Designing a minibinder against a staphylococcal azoreductase

This site on the FMN-dependent NADPH-azoreductase of Staphylococcus presents a strand whose backbone needs hydrogen-bond partners, surrounded by hydrophobic side chains from strands and helices. A binder has to satisfy that polar backbone while covering the greasy surface on either side. All structures and outcomes here are computed, and none is measured.

Target sequence: MITCLFGSSRKDGNSAIAVENLLKNLNVNFVNLYQSNIEKVTDNRHSKGANFHNDDYEQILIKVLESDIIIFSTPLYWYSMSASLKLFIDRWTESLRDKQIDNFKEIMSQKKYLILIIGGDNPHTKAQPLVNQFKLIFEL

Starting binder, 89 residues: MLEVIPLKLKVGKKNKKKRKMMKERIRRLMRLMMANDGGEVSEEDEKLIDRLLEKADEEAEEDEDEDEDEDEDEDVPPDLYIVAYRPHQ

Structure prediction before any mutation:
């Protein structure tokens, strides 16, 4: 199972078209993070109580947890990923403590991740910080 | 430990349409990212995949970036920098 998370800021830009063409005819769950409602992470590592959100995070996370391959599509913004993608990943802080998710860390670390960094004519070196950042994130 | 497999794909020149389906959709997503589901394990297939992609007729275009060097001004199609991360087996 494959889930693709679009962190791009434009739906119909060249980047979205390129990604859709790349994935044509694959059975992929597409999620547009730019159009999703994901609330900012609540970091309560030192408090008790569960965090409550009324947003799209859980539905998206379920698809991610069920997938063997995760594809992130993001532009290179200031040497990093888009804000919408970071918003989703920040919420992993809460999921690490969610008692309904046994082994969140193990599940996520066993997946294959494909990152599509889009745009930027000189990204070879300018994307390297983001590549390293993803490596650390995926080794959680 | 993750294995990182970077791949640069430039879609510029002439790629736009005949680039045969985006290199066969980047060789079907690098064989589903080096598919160890057992399955295909194509040991040699993995090498073929890498070679196919690398030989892309514009892996750096003759590798000196003549294209890159010359034109950024004509509606440059998006470059895709693709990186795969997979757990060690």
């Amino acid at each position: 199972m494959i889930t693709c998370l679009f962190g791009s800021s434009r739906k119909d830009g060249n980047s979205a078209i390129a990604v859709e063409n790349l994935l044509k005819n694959l059975n992929v769950n597409f999620v547009n993070l730019y159009q999703s409602n994901i609330e900012k992470v609540t970091d309560n590592r030192h408090s008790k109580g569960a965090n409550f959100h009324n947003d799209d995070y859980e539905q998206i996370l379920i698809k991610v947890l069920e997938s063997d391959i995760i594809i992130f599509s993001t532009p290179l913004y200031w040497y990093s990923m888009s804000a919408s993608l970071k918003l989703f990943i920040d919420r992993w802080t809460e999921s690490l403590r969610d008692k309904q998710i046994d082994n969140f860390k193990e599940i996520m670390s066993q997946k294959k991740y494909l990152i599509l960094i889009i745009g930027g004519d000189n990204p070879h070196t300018k994307a390297q910080p983001l590549v390293n950042q993803f490596k650390l994130i995926f080794e959680l | 430990m993750l294995e990182v497999i970077p791949l640069k794909l430039k879609v510029g020149k002439k790629n736009k349409k005949k680039r045969k389906m985006m290199k066969e959709r980047i060789r079907r997503l690098m064989r589903l990212m080096m598919a160890n589901d057992g399955g295909e394990v194509s040991e040699e297939d993995e090498k073929l995949i890498d070679r196919l992609l690398e030989k892309a007729d514009e892996e750096a275009e003759e590798d000196e970036d003549e294209d890159e060097d010359e034109d950024e001004d004509e509606d440059v199609p998006p470059d895709l920098y693709i990186v795969a991360y997979r757990p060690h087996q």

In the starting model, the binder's second strand pairs with the target, with Y81, V83 and Y85 making backbone hydrogen bonds to target I117, I115 and Y113. A binder loop from M22 to M33 lies over target L22, I69 and L114. Each round alters the parent sequence, meaning the best design so far, and substitutions always refer to the binder.

Round 1. With M1A+I26R+A84Q in place, predicted binding falls sharply. In the parent, I26 rests against target L22, A84 grazes target Y113 and L114, and M1 has no stable partner. The variant cannot be placed reliably, so a penalty for putting charge against leucine is only an inference.

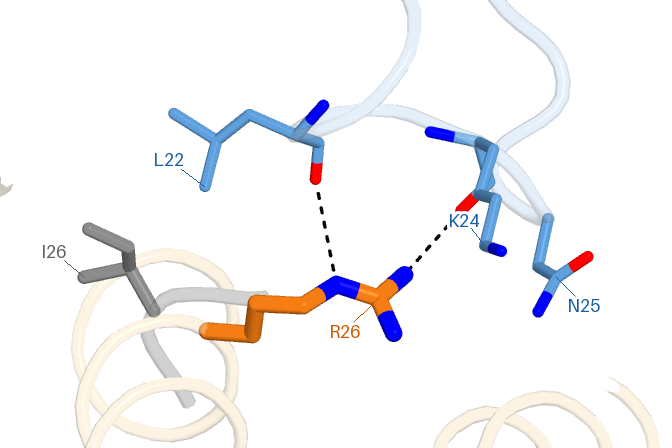
I26R near target L22, K24 and N25, with the old side chain gray, the new one orange and target residues blue. These views use one predicted model apiece and draw its polar contacts as dashes; some don't hold up in repeat predictions, and the text doesn't count them.

Round 2. R25L+P78N+Y85E is predicted to impair binding severely, leaving no dependable pose. R25 hydrogen-bonds to the backbone of target N21, P78 touches target I118, and Y85 nests among target Y113, I115, F134, K135 and F138. Leucine cannot make a side-chain hydrogen bond, and glutamate probably suits that largely hydrophobic nest poorly.

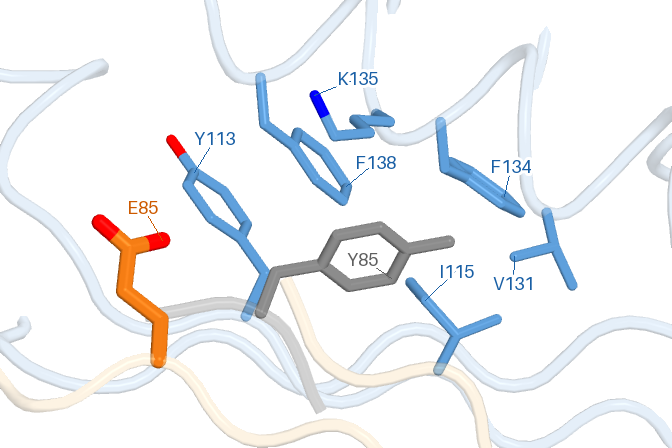
Y85E, laid onto the parent's pose, with target Y113, I115, F134 and F138.

Round 3 covers E68L+I82V+A84F+Y85W. Predicted outcome: a large loss of affinity. Valine shortens the side chain lying on target L114 and L116, while positions 84 and 85 gain bulk along the paired strand. E68 has no lasting contact. A poorer steric fit is plausible, but the new arrangement is uncertain.

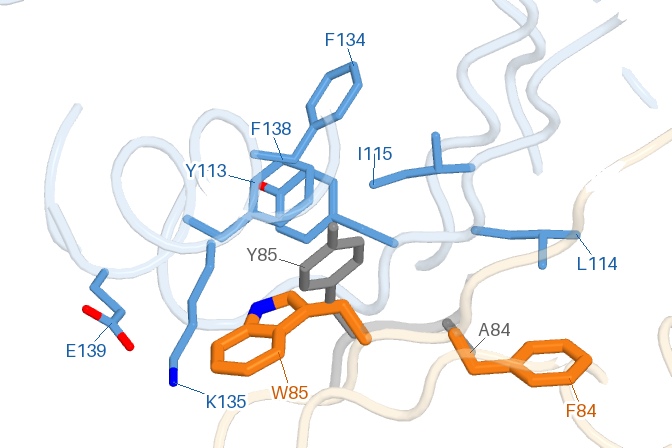
Y85W and A84F with target Y113, L114, F134 and F138.

Round 4. Introduced into this binder, N36D+D79R+Y85R is a major setback for modelled binding. D79 bonds to the backbone of target G119 and sits near target D121, so reversing its charge could ease repulsion. Any such benefit may be swamped by arginine replacing the ring at 85. N36 only brushes target K112, and the variant's contacts are unresolved.

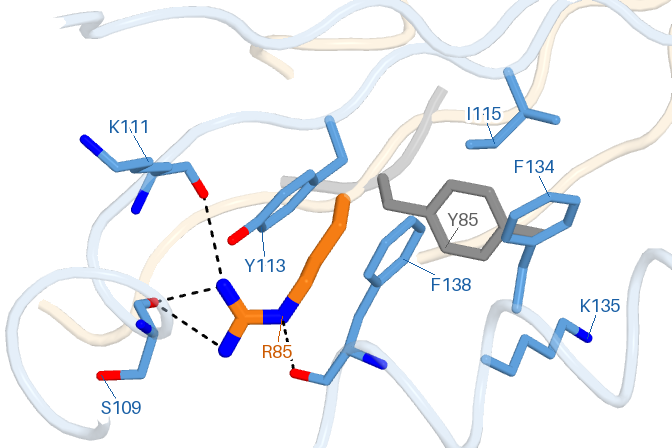
Y85R with target Y113, I115, F134 and F138.

Round 5. With M33L+Y85R+P87K in place, computed binding drops steeply and no clear pose emerges. M33 spans target I69, K112, Y113 and L114, and P87 meets target Q110. Branched leucine may lack methionine's reach, and the added positive charges may be unwelcome near the target's lysines.

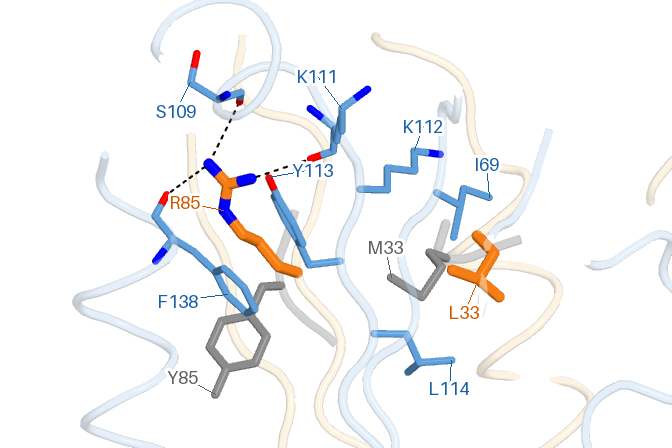
Y85R and M33L with target I69, K112, Y113 and F138.

Round 6. R28M+M33W+P78V+I82Y is expected to weaken binding greatly. It removes the arginine that bonds to the backbone of target K24, replaces the proline on target I118, and puts large rings at two positions touching target L114. Crowding is possible, though there is no trustworthy structure to confirm it.

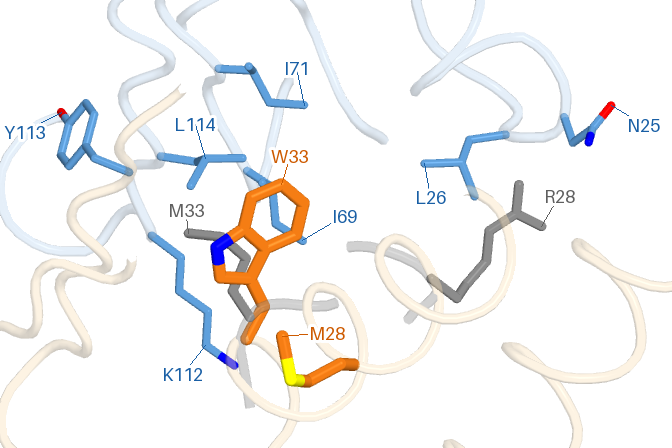
M33W and R28M with target L26, I69, K112 and L114.

Round 3's position 85 stays untouched in round 7, which covers R25G+E72Y+V83I+R86Q. Predicted outcome: a large loss of affinity, with placement uncertain. Glycine removes the side chain lying against target L22 and K24 and may loosen the loop, while isoleucine adds bulk where V83 meets target V131. E72 and R86 have little or no contact to lose.

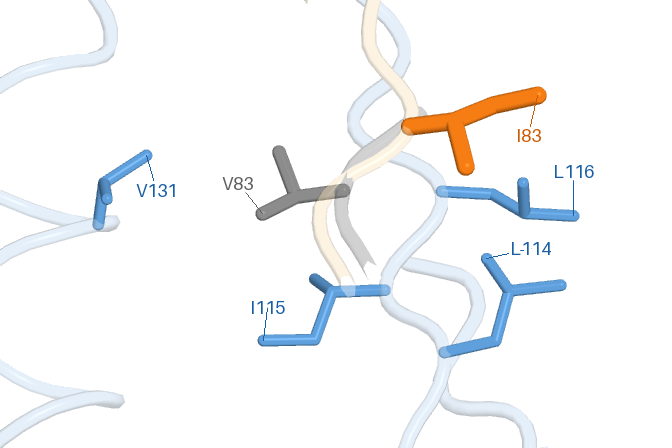
V83I with target L114, I115, L116 and V131.

Round 8. M1N+R25F+E72M+Y85W is a severe setback for predicted binding and gives no settled complex. M1 and E72 make no steady contact, so suspicion falls on the others. Phenylalanine cannot reproduce the bond from R25 to target N21, and tryptophan may fit badly where Y85 sits.

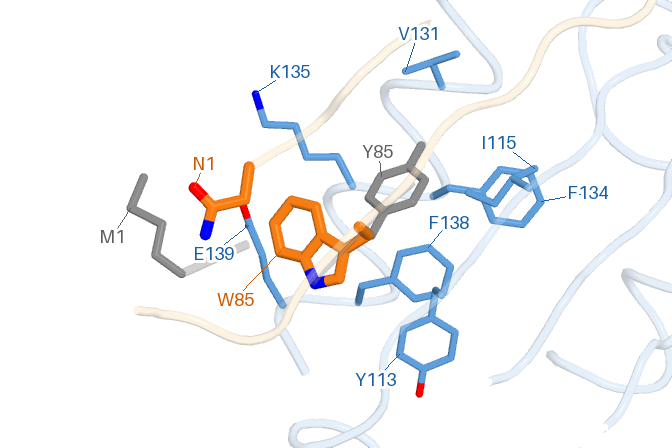
Y85W and M1N with target Y113, F134, F138 and E139.

Round 9. With I26A+Y81R+Y85R+R86K in place, modelled binding falls far below the parent's. Y81 normally covers target I117 and A127, so both strand tyrosines give way to charges at mostly nonpolar sites. Alanine also offers target L22 less surface, whereas R86K is conservative. The new contacts cannot be read reliably.

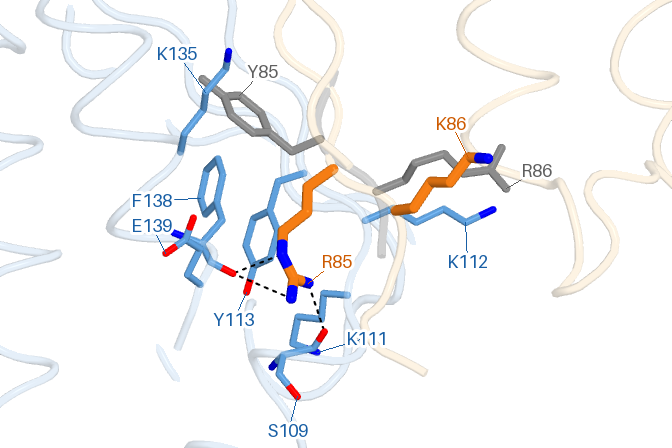
Y85R and R86K with target K112, Y113, K135 and F138.

Round 10. R25Y+E68D+Y85H+P87S is predicted to damage binding heavily, and the pose is undefined. Histidine keeps a ring at 85, but a smaller, more polar one that may cover target F134 and F138 less well. The side chains meeting target N21 and Q110 change too, so the cause stays open.

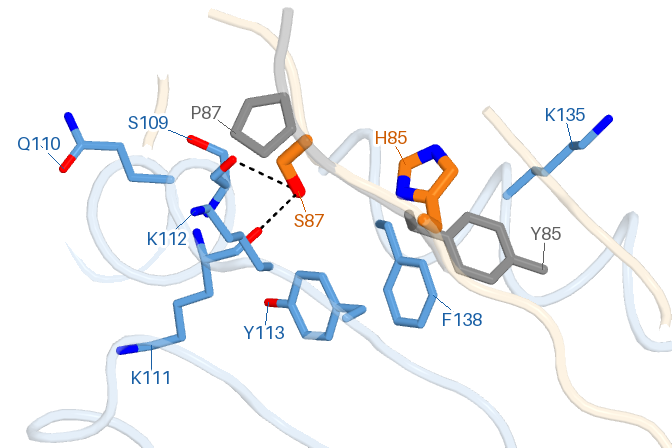
Y85H and P87S with target Q110, Y113, K135 and F138.

Round 11 covers R28E+L29E+E68M+Y81L. Predicted outcome: much lower affinity, without a credible pose. L29 lies between target L22 and L114, where burying a carboxylate should be costly. The arginine bonded to target K24 and the ring over target I117 also disappear, and either could contribute.

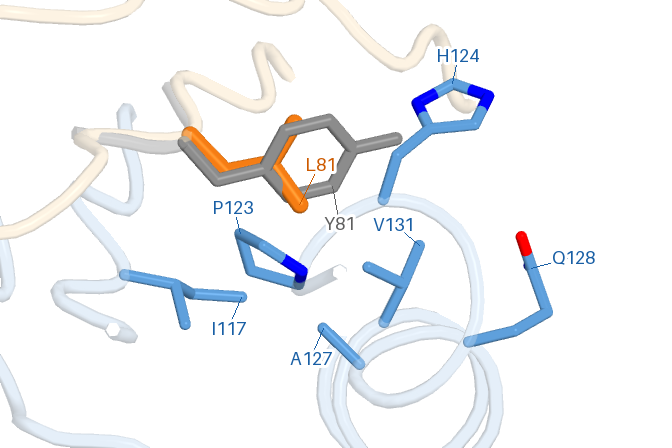
Y81L with target I117, P123, H124 and A127.

Round 12. Introduced into this binder, L2Y+I26L+L80I is an improvement for predicted binding. L2 touches only target E139, whereas Y2 lies against target S109, K111, Y113, F138 and E139. Its hydroxyl bonds to the target backbone at M108, S109 and K111, and its own backbone bonds to target E139. I80 settles onto target A18, L116 and I118, where L80 makes only glancing contact, and binder L26 keeps the contact with target L22.

Elsewhere, P87 gains target K111 and R25 loses target L22. The reach of tyrosine and the closer packing at 80 are both plausible causes, and neither is isolated. All three substitutions enter the parent sequence.

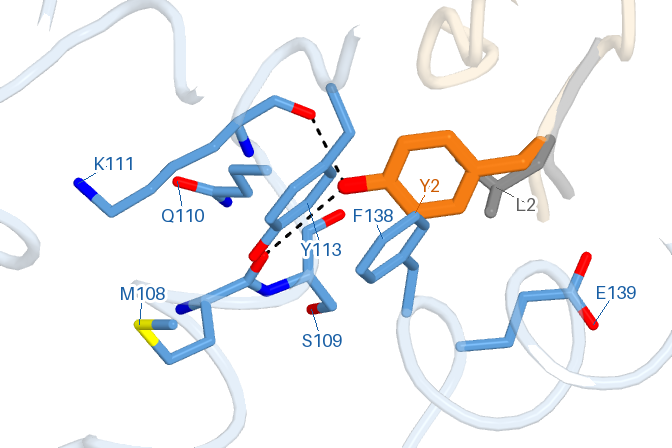
L2Y with target M108, S109, K111, Y113, F138 and E139.

Round 13. With Y2I+R28Q+Y81R+Y85R in place, expected binding drops sharply and the binder has no assured position. Isoleucine lacks the hydroxyl that ties Y2 to the target backbone, and glutamine is shorter than R28. Arginines replace Y85 and Y81, which now covers target I117, P123, H124 and A127. Several anchors probably weaken together.

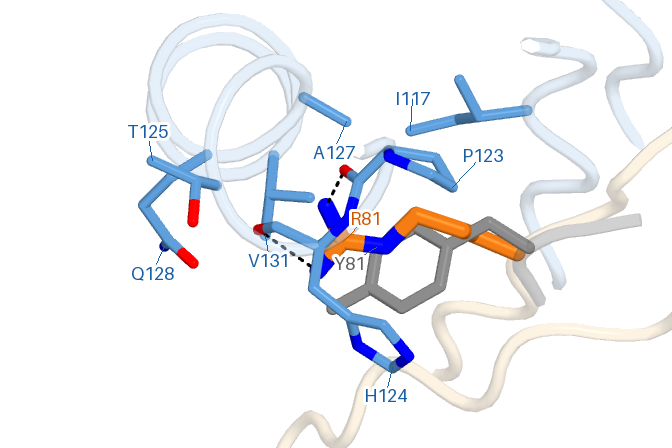
Y81R with target I117, P123, H124 and A127.

Round 14. M34D+N36K+Y81F+I82M is computed to impair binding greatly, with no reliable pose. M34 and N36 are peripheral, phenylalanine retains the ring at 81, and methionine remains hydrophobic beside target L114 and L116. Losing the strand-favoring branch of I82 might matter, but the contacts do not explain so large a loss.

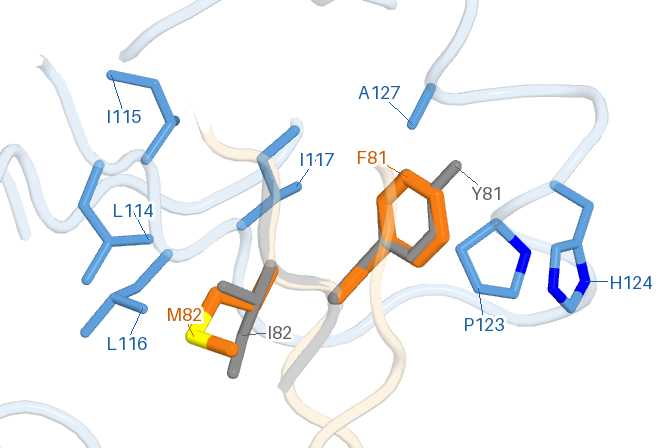
Y81F and I82M with target L114, L116, I117 and H124.

Round 15 covers Y2L+R28M+D79W+I82Y. Predicted outcome: a large loss of affinity. The side chains at 2 and 28 can no longer hydrogen-bond to the target backbone, and bulky rings arrive near target G119, L114 and L116. Lost bonds and crowding are both candidates, since the variant's geometry is unresolved.

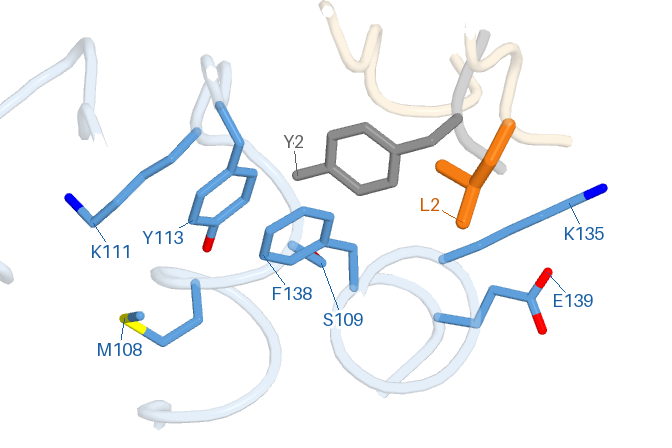
Y2L with target S109, K111, Y113 and F138.

Round 16. M1G+K18L+K23L+Y85F is an improvement for modelled binding. F85 keeps the backbone pairing with target Y113 and all of tyrosine's packing partners, giving up the hydrogen bond to target V131. That suggests the hydroxyl is dispensable in this hydrophobic pocket. P78 gains target A18, while Y2 loses its bond to target M108.

G1 still only skims target E139, and binder L18 and L23 have no persistent target contact, though they could act through the binder's own fold. The gain belongs to the set, and all four substitutions join the parent sequence.

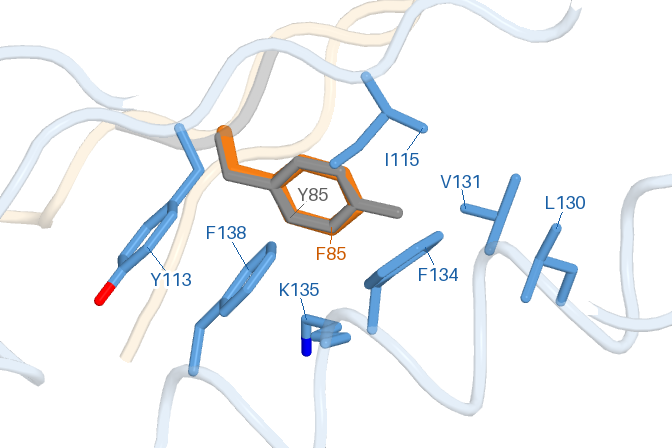
Y85F with target Y113, I115, V131, F134 and F138.

Round 17. With K8L+K13R+V76E in place, predicted binding stays about level. L8 rests on target P123 and H124, where lysine only grazes the proline, and positions 13 and 76 remain without stable partners. The extra packing brings no evident net benefit, and the parent sequence is kept.

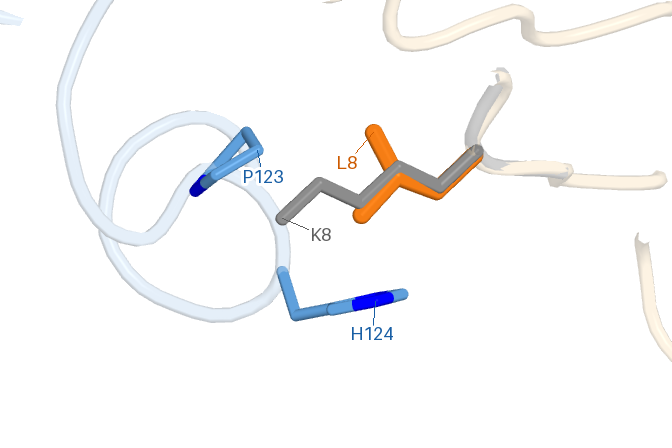
K8L with target P123 and H124.

Round 18. L26V+A84L+F85W is predicted to impair binding severely. W85 keeps the strand pairing but loses target I115 and F134, and Y2 loses its hydrogen bonds to target S109 and K111. V26 and L84 keep their predecessors' contacts. The larger indole may sit poorly in the pocket and disturb Y2, although its effect is not isolated.

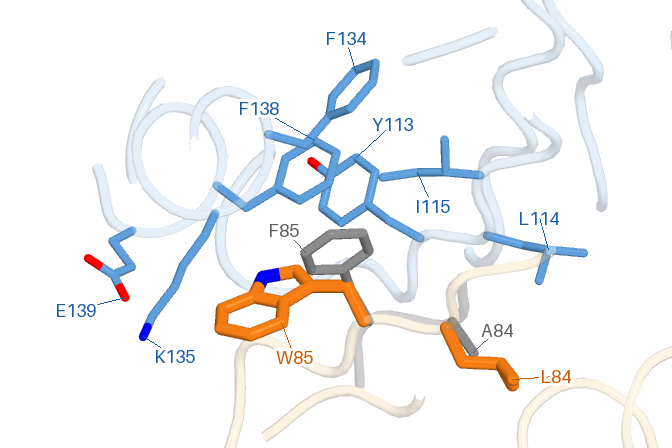
F85W and A84L with target Y113, I115, F134 and F138.

Round 19 covers M33A+M34L+A56S. Predicted outcome: little change in affinity. A33 still touches target K112 and L114, but loses target I69 and Y113 and the backbone bond to target K112. L29 trades target L26 for target L22, I82 loses target L114, and positions 34 and 56 gain nothing. The contacts do not explain why these losses are tolerated. The parent sequence is kept.

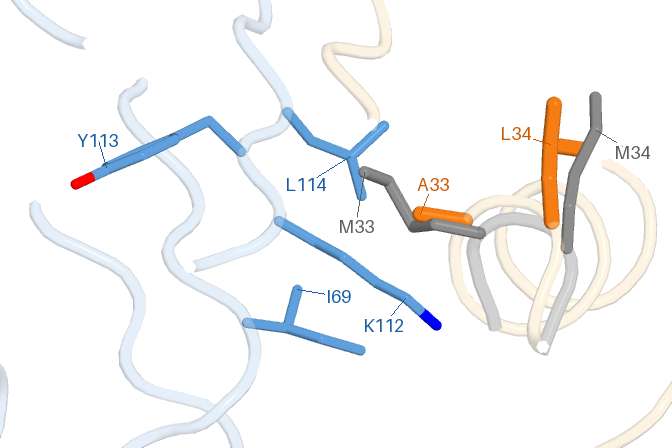
M33A and M34L with target I69, K112, Y113 and L114.

The best design is the one from round 16, carrying M1G+L2Y+K18L+K23L+I26L+L80I+Y85F. It is predicted to bind far better than the start, and its interface is modelled with confidence.

Final sequence: GYEVIPLKLKVGKKNKKLRKMMLERLRRLMRLMMANDGGEVSEEDEKLIDRLLEKADEEAEEDEDEDEDEDEDEDVPPDIYIVAFRPHQ

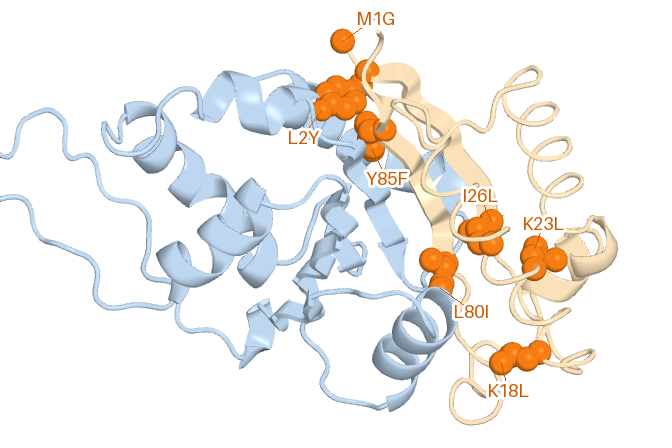
The whole final complex, with the target pale blue, the binder pale orange and side chains that differ from the start as orange spheres.

The predictions favor a binder strand that pairs with the target backbone from Y113 to G119, using binder positions 85, 83, 81 and 79. At 85 they favor a six-membered aromatic ring against target Y113, I115, F134 and F138, with phenylalanine in the best design. That design also has compact, branched hydrophobes at 80, 82 and 83, and tyrosine at 81 over target I117, P123 and H124. Tyrosine at 2 combines packing with hydrogen bonds to the target backbone. In the binder loop, arginines at 25 and 28 bond to the target backbone, and leucines at 26 and 29 cover the target's leucines. Position 33 accepts alanine in the one combination tried.

The predictions disfavor combinations that put charge at binder positions 26, 29, 81 or 85, tryptophan or histidine at 85, larger side chains at 84, or replacements for Y2, R25, R28 or I82. Every substitution is tested alongside others, so these preferences are inferences, firmest where the pattern recurs, as it does at 85.